# Side-chain changes in a nanobody against a phage protein

Target, a phage protein or one domain of it: MTQAYQFNFEKTYKEIDVSGDIHRVEFNDEALTRYQKAVKRFNQGIKEAQDALNNINIETDSDDEIQKVSDKQKDVVKDVVEVFLGEGTFEGLYEKAGKSVMNLMSLVDYLIDIYSSEMKSKTEDARKKYLENVKK

Starting binder, a nanobody (VHH): QVQLVESGGGLVQPGGSLRLSCAASGFTLRKYQMIWVRQAPGKGPEWIAYIFLRWEFYRDDSTKGRFTISRDNAKNTLYLQMTSLKPEDTALYYCARTPFPFPTIEYRGPGTQVTVSS

Structure prediction before any mutation:
Amino acid sequence: MTQAYQFNFEKTYKEIDVSGDIHRVEFNDEALTRYQKAVKRFNQGIKEAQDALNNINIETDSDDEIQKVSDKQKDVVKDVVEVFLGEGTFEGLYEKAGKSVMNLMSLVDYLIDIYSSEMKSKTEDARKKYLENVKK
Amino acid sequence: QVQLVESGGGLVQPGGSLRLSCAASGFTLRKYQMIWVRQAPGKGPEWIAYIFLRWEFYRDDSTKGRFTISRDNAKNTLYLQMTSLKPEDTALYYCARTPFPFPTIEYRGPGTQVTVSS
Repeated sequence: MTQAYQFNFEKTYKEIDVSGDIHRVEFNDEALTRYQKAVKRFNQGIKEAQDALNNINIETDSDDEIQKVSDKQKDVVKDVVEVFLGEGTFEGLYEKAGKSVMNLMSLVDYLIDIYSSEMKSKTEDARKKYLENVKK
Repeated sequence: QVQLVESGGGLVQPGGSLRLSCAASGFTLRKYQMIWVRQAPGKGPEWIAYIFLRWEFYRDDSTKGRFTISRDNAKNTLYLQMTSLKPEDTALYYCARTPFPFPTIEYRGPGTQVTVSS
């Protein structure tokens, strides 16, 4: 009877609990590329929205102009949230966040932390395997 | 209660450097949008840079090249590192908490004076 060596692939997803709702977040190669691109778009979109705020005087400018920038920020947050957590998830999360874009910015920061931690772990594992292969 | 106390100002020669600190108490600094503002005598307030979570924003590229906003979450302290100082940077510098995304000041400190002169 031949005894086989055993190898098991690690799962490429994590489950993330957001205020009681469980979301499966994929970390396969295609998903990581999507997240990287979404974070880039988010950083640029937030910069553009904040640049627009620099030209607004809250005391003298119309409520419509202020709302336009606020809506832009909301859309930028929606894009990155739905890339990470799935299409159609923003509305429910926004309600859970008390309709606060600031609270959702904290969720985005958390998701980026998880993404960055996953990338760092994969890099560390590859480095450890390389170092073990070159040692006696 | 919420309190912000700036320090690190002083007299410095043109081309010099200073690091301003803003010690926060009564709230967790990293959870809020924080801003550095300066005001020269006879001038209106001028925002410089702000930080929210991992994101930093600067008034313009010139400011980004000379000034760096940062924070130390363990110390609940906000920083402004200033380099290549010029006489036109002379002002009272203060930190403030603002409600994201609006530039309205909720709380501010008394400020620290920066004077750039020969």

The site is mostly helical. It mixes hydrophobic target residues, including Phe42, Ile46, Ile66, Met102 and Met105, with polar ones such as Asn43 and Gln50 and the acidic pair Asp109 and Asp113. The binder meets it mainly through its variable loops, CDR1, CDR2 and CDR3.

All structures and outcomes here are computed, and none is measured. Residues are numbered sequentially along each chain, without an antibody numbering scheme. Each step changes the binder and is compared with the running best, initially the starting design.

## Step 1: phenylalanine 57 to serine, phenylalanine 102 to lysine

Problem: Phe57 in CDR2 lies against target Ile46, Lys47 and Gln50, and Phe102 in CDR3 against target Ile66. What happens when serine and lysine replace them?

Solution: The variant is predicted to bind better and becomes the running best. Ser57 keeps only target Gln50, while Lys102 still meets target Ile66. Binder Trp47, Pro101 and Pro103 gain contacts with target Leu53, Val101 and Val69, respectively. Shedding bulk may let these residues settle closer, though neither change can be credited alone.

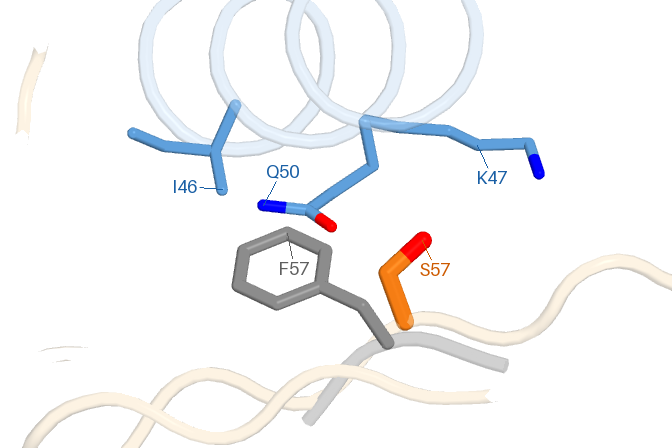
Phenylalanine 57 to serine, with the old side chain gray, the new one orange, and target Ile46, Lys47 and Gln50 blue. Here and below, any dashes link polar atoms that lie close in one sampled model; the text goes by what most predictions agree on, which may be fewer bonds.

## Step 2: tyrosine 50 to serine, phenylalanine 100 to isoleucine

Problem: Tyr50 in CDR2 rests on target Gln50, while Phe100 in CDR3 touches target Ile46, Val101, Met102 and Met105. How do serine and isoleucine compare?

Solution: The pair is predicted to weaken binding and is dropped. Ser50 only grazes target Gln50, and Ile100 retains just the two methionines. The three contacts gained in step 1 disappear, although binder Leu53 now reaches target Ser106 and binder Pro103 reaches target Ile58. The smaller side chains probably fill the interface less well.

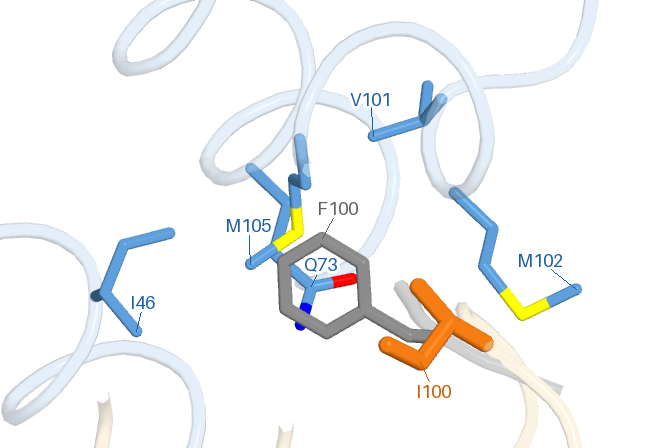
Phenylalanine 100 to isoleucine, with target Ile46, Gln73, Val101, Met102 and Met105.

## Step 3: tyrosine 50 to glycine, phenylalanine 100 to valine

Problem: What if glycine replaces Tyr50, beside target Gln50, and valine replaces Phe100, on the hydrophobic patch around target Met102 and Met105?

Solution: This variant is strongly disfavored by the calculation, which finds no reliable placement for it. Glycine has no side chain and valine is smaller than isoleucine, so the result plausibly reflects a further loss of packing.

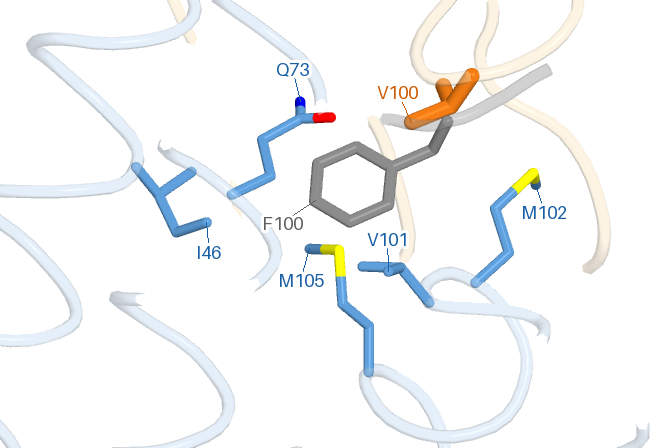
Phenylalanine 100 to valine, beside target Ile46, Gln73, Val101, Met102 and Met105.

## Step 4: lysine 31 to aspartate

Problem: Lys31 in CDR1 makes only glancing contact with target Met102. What does reversing its charge do?

Solution: Aspartate is predicted to diminish binding sharply, and the binder's position becomes uncertain. The old contact does not explain so large an effect. One possibility is that added negative charge suits a site bearing Asp109 and Asp113 poorly.

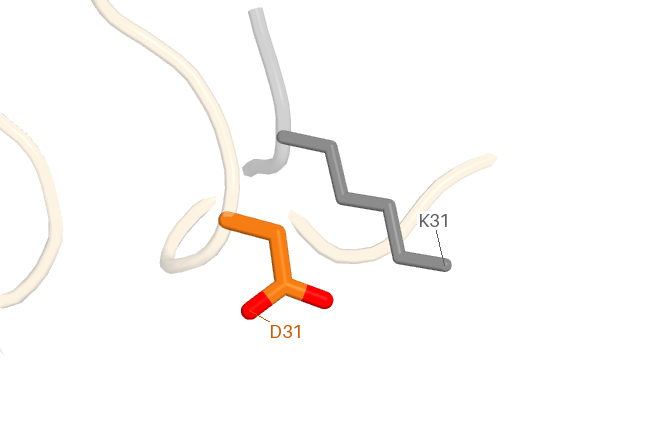
Lysine 31 to aspartate, with no target residue near enough to be drawn.

## Step 5: arginine 54 to asparagine, phenylalanine 100 to tyrosine

Problem: Arg54 in CDR2 forms salt bridges with target Asp109 and Asp113, hydrogen-bonds to the Asp109 backbone and leans on target Ile112. Phe100 sits on the hydrophobic patch. How do asparagine and tyrosine fare in their places?

Solution: The design is predicted to bind far more weakly, with no dependable model of the complex. Asparagine cannot form salt bridges, and tyrosine brings a hydroxyl to a largely nonpolar surface. Either could be responsible.

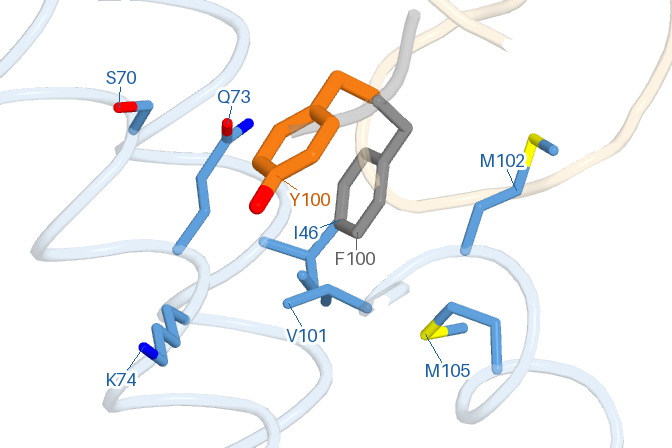
Phenylalanine 100 to tyrosine, among target residues including Ile46, Gln73, Met102 and Met105.

## Step 6: tryptophan 55 to lysine, threonine 104 to serine

Problem: Trp55 in CDR2 spans target Phe42, Met105, Val108, Asp109 and Ile112 and hydrogen-bonds to target Asn43. Thr104 in CDR3 touches target Ile66. What follows when they become lysine and serine?

Solution: Together the changes are predicted to weaken binding greatly, and no clear binding arrangement emerges. Trading a broad indole ring for a charged chain among hydrophobic residues is the likelier cause, but it is not tested alone.

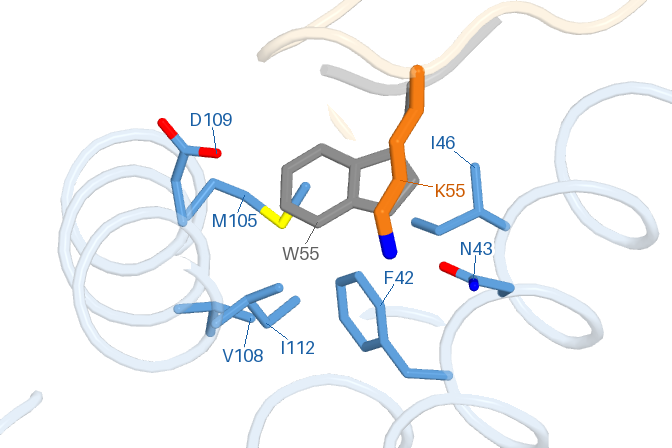
Tryptophan 55 to lysine, laid onto the earlier design's pose, with target residues including Phe42, Asn43, Met105 and Val108.

## Step 7: serine 57 to threonine

Problem: Ser57 in CDR2 sits against target Gln50. Threonine keeps the hydroxyl and adds a methyl group. What is the effect?

Solution: The calculation strongly disfavors threonine and cannot place the binder with confidence. A branch so near the backbone may crowd the interface or alter the loop, although the one old contact does not settle this.

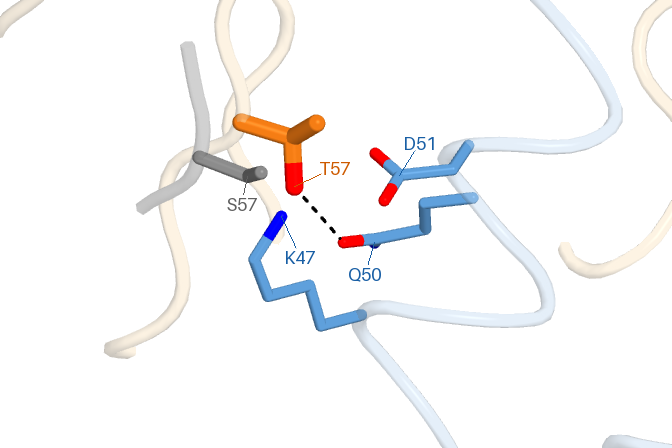
Serine 57 to threonine, with target Lys47, Gln50 and Asp51.

## Step 8: threonine 104 to glycine

Problem: Thr104 in CDR3 lies against target Ile66. What comes of removing its side chain?

Solution: Glycine is predicted to boost binding greatly, and it joins Ser57 and Lys102 in the running best. Gly104 itself only brushes target Ile58, but the binder shifts. Its framework residue Trp47 leaves target Leu53 to touch target Asp51 and hydrogen-bond to target Asn55, and its Tyr50 bonds to the backbone of target Lys47. Binder Tyr32 loses target Met102, and binder Trp55 loses target Ile112. The benefit seems indirect: a small, flexible residue may allow a seating with better hydrogen bonds elsewhere.

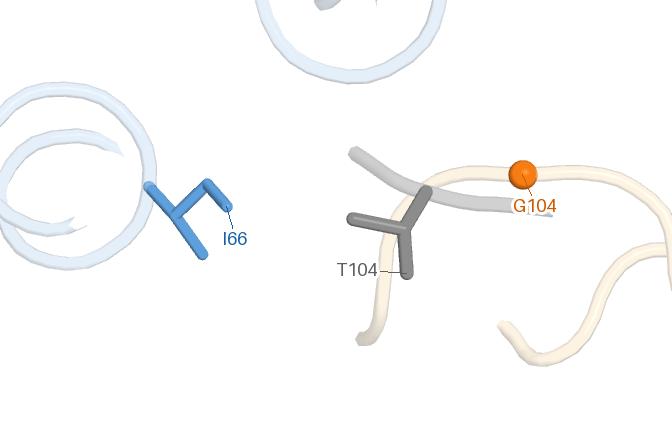
Threonine 104 to glycine, with target Ile66.

## Step 9: phenylalanine 52 to leucine

Problem: Phe52 in CDR2 presses against target Met102 and Met105. How does leucine, hydrophobic but not aromatic, compare?

Solution: It is predicted to bind about equally well, so the running best keeps Phe52. Leu52 reaches both methionines. Elsewhere the binder gains some packing, while its Tyr50 loses a hydrogen bond to the backbone of target Asp51. Hydrophobic bulk appears to matter more here than the ring itself.

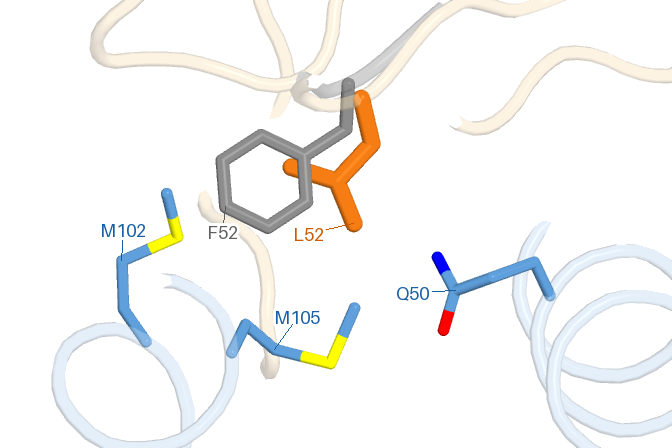
Phenylalanine 52 to leucine, with target Gln50, Met102 and Met105.

## Step 10: arginine 59 to alanine

Problem: In the running best, Arg59 of CDR2 hydrogen-bonds to target Asn55. What happens when it is shortened to alanine?

Solution: The variant is predicted to bind worse. Ala59 makes no consistent contact with the target, and the missing hydrogen bond is the simplest explanation.

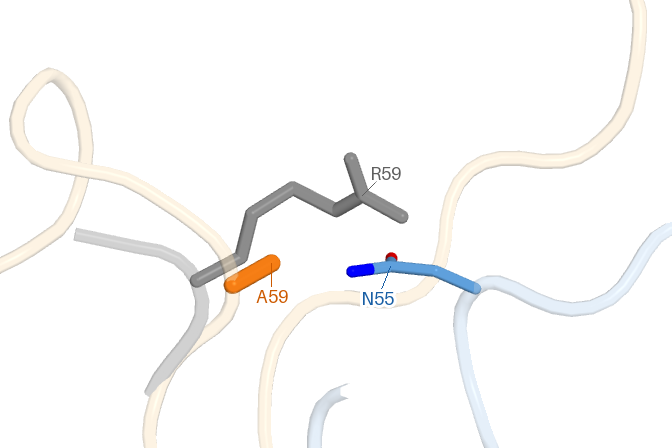
Arginine 59 to alanine, with target Asn55.

## Step 11: tyrosine 50 to alanine, arginine 54 to lysine

Problem: Tyr50 now lies against target Gln50, Asp51 and Asn54, hydrogen-bonding to the Asp51 side chain and the target backbone at Lys47 and Asp51. Binder Arg54 still bridges target Asp109 and Asp113. What do alanine and lysine do in their places?

Solution: They are predicted to diminish binding severely, leaving no trustworthy pose. Alanine cannot supply tyrosine's hydrogen bonds. Lysine keeps the positive charge but lacks the forked tip that helps arginine engage several partners. Their shares of the loss cannot be separated.

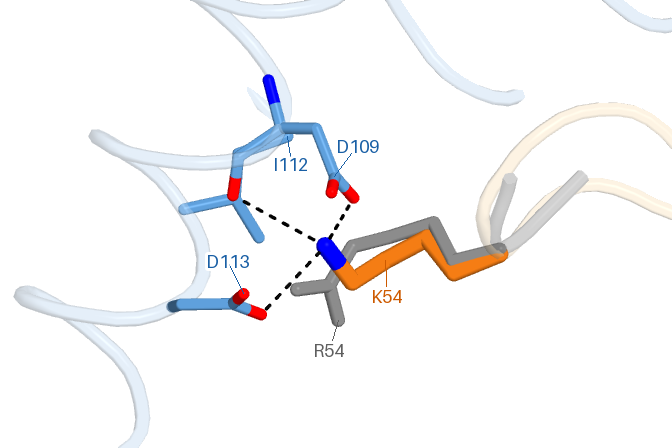
Arginine 54 to lysine, with target Asp109, Ile112 and Asp113.

## Step 12: tyrosine 50 to alanine, glycine 104 to serine

Problem: Tyr50 hydrogen-bonds to target Lys47 and Asp51, and Gly104 lightly touches target Ile58. What results when they become alanine and serine?

Solution: The pair is heavily disfavored by the calculation. The binder shifts, with Ala50 touching only target Gln50 and Ser104 skimming target Ile58. Binder Trp47 and Arg59 both lose their hydrogen bonds to target Asn55, and the contacts lost in step 8 return. This suggests a slide back toward the earlier seating, which either change might cause.

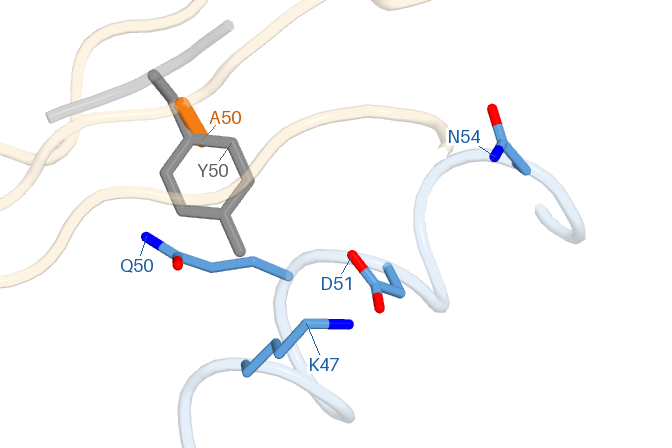
Tyrosine 50 to alanine, with target Lys47, Gln50, Asp51 and Asn54.

## Step 13: glutamine 33 to histidine

Problem: Gln33 in CDR1 hydrogen-bonds to target Gln50. How does histidine, another polar residue, fare here?

Solution: The variant is predicted to bind much more weakly, and its position on the target is unresolved. A rigid ring may be unable to put a donor or acceptor where the flexible glutamine does.

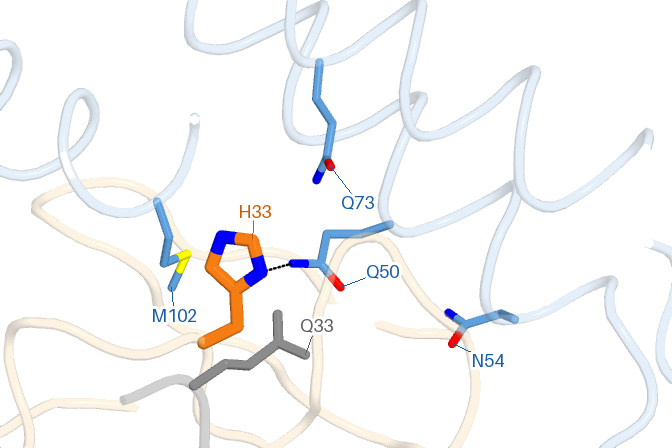
Glutamine 33 to histidine, with target Gln50, Asn54, Gln73 and Met102.

## Step 14: proline 103 to leucine

Problem: Pro103 in CDR3 nestles among target Leu53, Ile56, Ile58 and Ile66. What does leucine do in this hydrophobic cluster?

Solution: The change is predicted to weaken binding greatly, and no convincing complex is found. Leucine is also nonpolar, so shape is the probable issue: proline is compact and restrains the loop backbone.

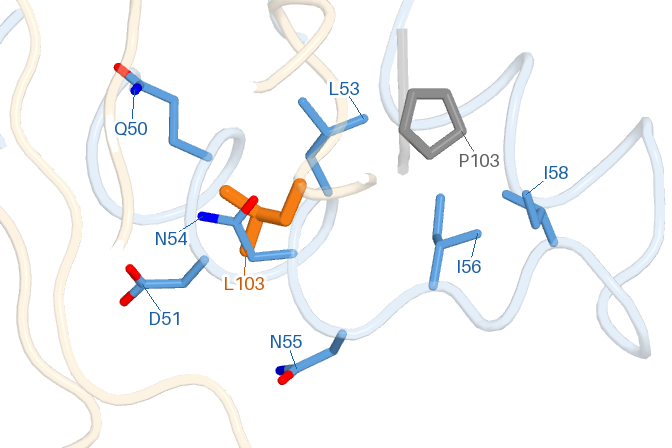
Proline 103 to leucine, laid onto the earlier design's pose, with target residues including Leu53, Ile56 and Ile58.

## Step 15: arginine 59 to phenylalanine

Problem: Arg59 donates a hydrogen bond to target Asn55. What if an aromatic ring takes its place?

Solution: This design is predicted to bind far worse. Phe59 rests on target Asn54, while binder Trp47 loses target Asp51 and Asn55 and binder Tyr50 loses its bond to the backbone of target Lys47. New contacts with target Ser70, Gln73 and Met102 apparently fail to compensate. Whereas alanine simply removes a hydrogen bond, the ring seems to disturb its neighbors as well.

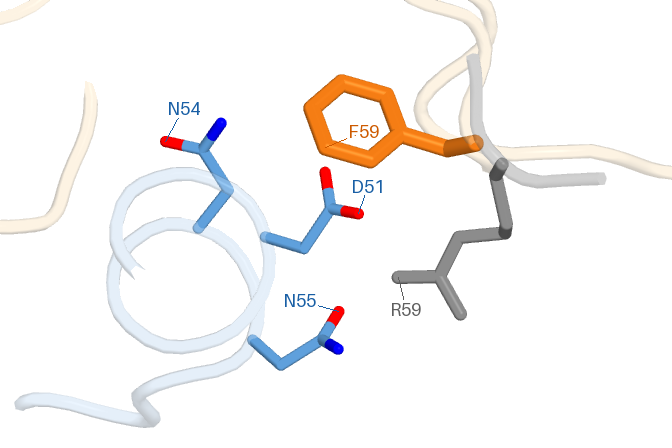
Arginine 59 to phenylalanine, with target Asp51, Asn54 and Asn55.

## Step 16: serine 57 to tyrosine

Problem: Ser57 now touches target Lys47 and hydrogen-bonds to target Asp51. How does tyrosine, with its hydroxyl on a ring, compare?

Solution: Tyrosine is strongly disfavored by the calculation. Tyr57 contacts target Ile46 and Lys47 but makes no bond to Asp51. Binder Trp47 and Tyr50 lose their packing against that aspartate, and Tyr50 also loses its bond to the Lys47 backbone. Taken with steps 1 and 7, this suggests that the position suits a small, unbranched side chain.

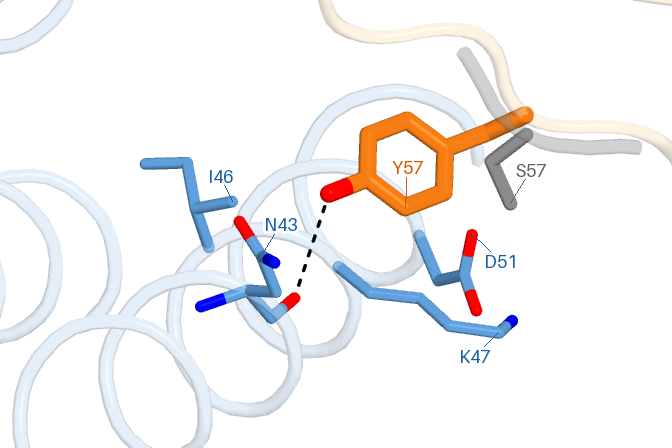
Serine 57 to tyrosine, with target Asn43, Ile46, Lys47 and Asp51.

## Step 17: glutamine 33 to serine

Problem: Gln33 reaches from CDR1 to hydrogen-bond with target Gln50. What happens with the smaller serine?

Solution: Serine is predicted to diminish binding steeply, and the modelled placement is unreliable. It is probably too short to span the gap. Since histidine also fares badly, both reach and geometry appear to count.

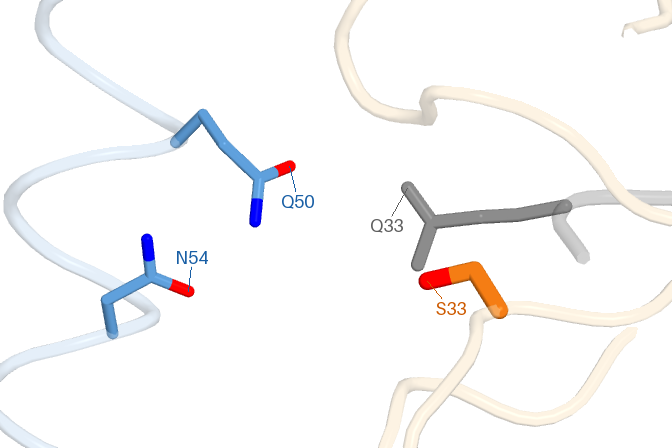
Glutamine 33 to serine, with target Gln50 and Asn54.

## Which design ranks highest?

The overall best is the design from step 8, predicted to bind far more tightly than the start and modelled with a confident interface. It carries phenylalanine 57 to serine, phenylalanine 102 to lysine and threonine 104 to glycine.

Final sequence: QVQLVESGGGLVQPGGSLRLSCAASGFTLRKYQMIWVRQAPGKGPEWIAYIFLRWESYRDDSTKGRFTISRDNAKNTLYLQMTSLKPEDTALYYCARTPFPKPGIEYRGPGTQVTVSS

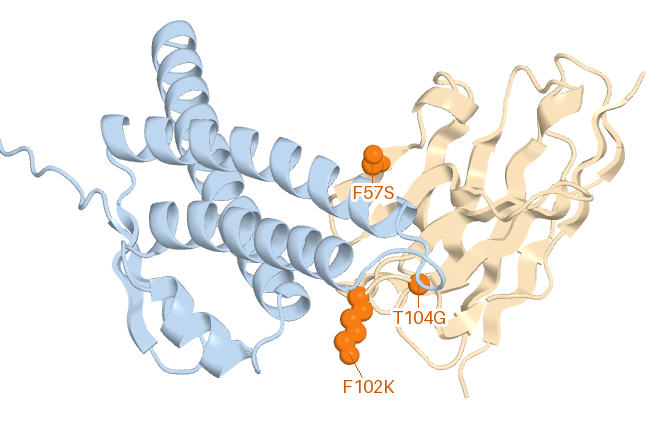
The whole final complex, with the target pale blue, the binder pale orange and the side chains that differ from the start as orange spheres.

## What does this target want from a binder?

The predictions favor hydrophobic cover around target Met102 and Met105, supplied by binder Phe52, Leu53, Trp55 and Phe100, with leucine serving about as well at position 52. A compact Pro103 suits the second hydrophobic cluster, target Leu53, Ile56, Ile58 and Ile66. In the best model, positive charge meets the acidic patch: binder Arg54 pairs with target Asp109 and Asp113, and binder Arg30 also with Asp109.

Along the target's polar stretch from Lys47 to Asn55, the predictions favor well-placed hydrogen bonds from binder Gln33, Trp47, Tyr50, Ser57 and Arg59. Glycine at binder position 104 appears to permit this fit while hardly touching the target itself.

They disfavor aspartate at binder position 31, histidine or serine at 33, threonine or tyrosine at 57, alanine or phenylalanine at 59, and leucine at 103. They also favor keeping Tyr50, Arg54, Trp55 and Phe100, although the evidence for those four comes only from paired changes.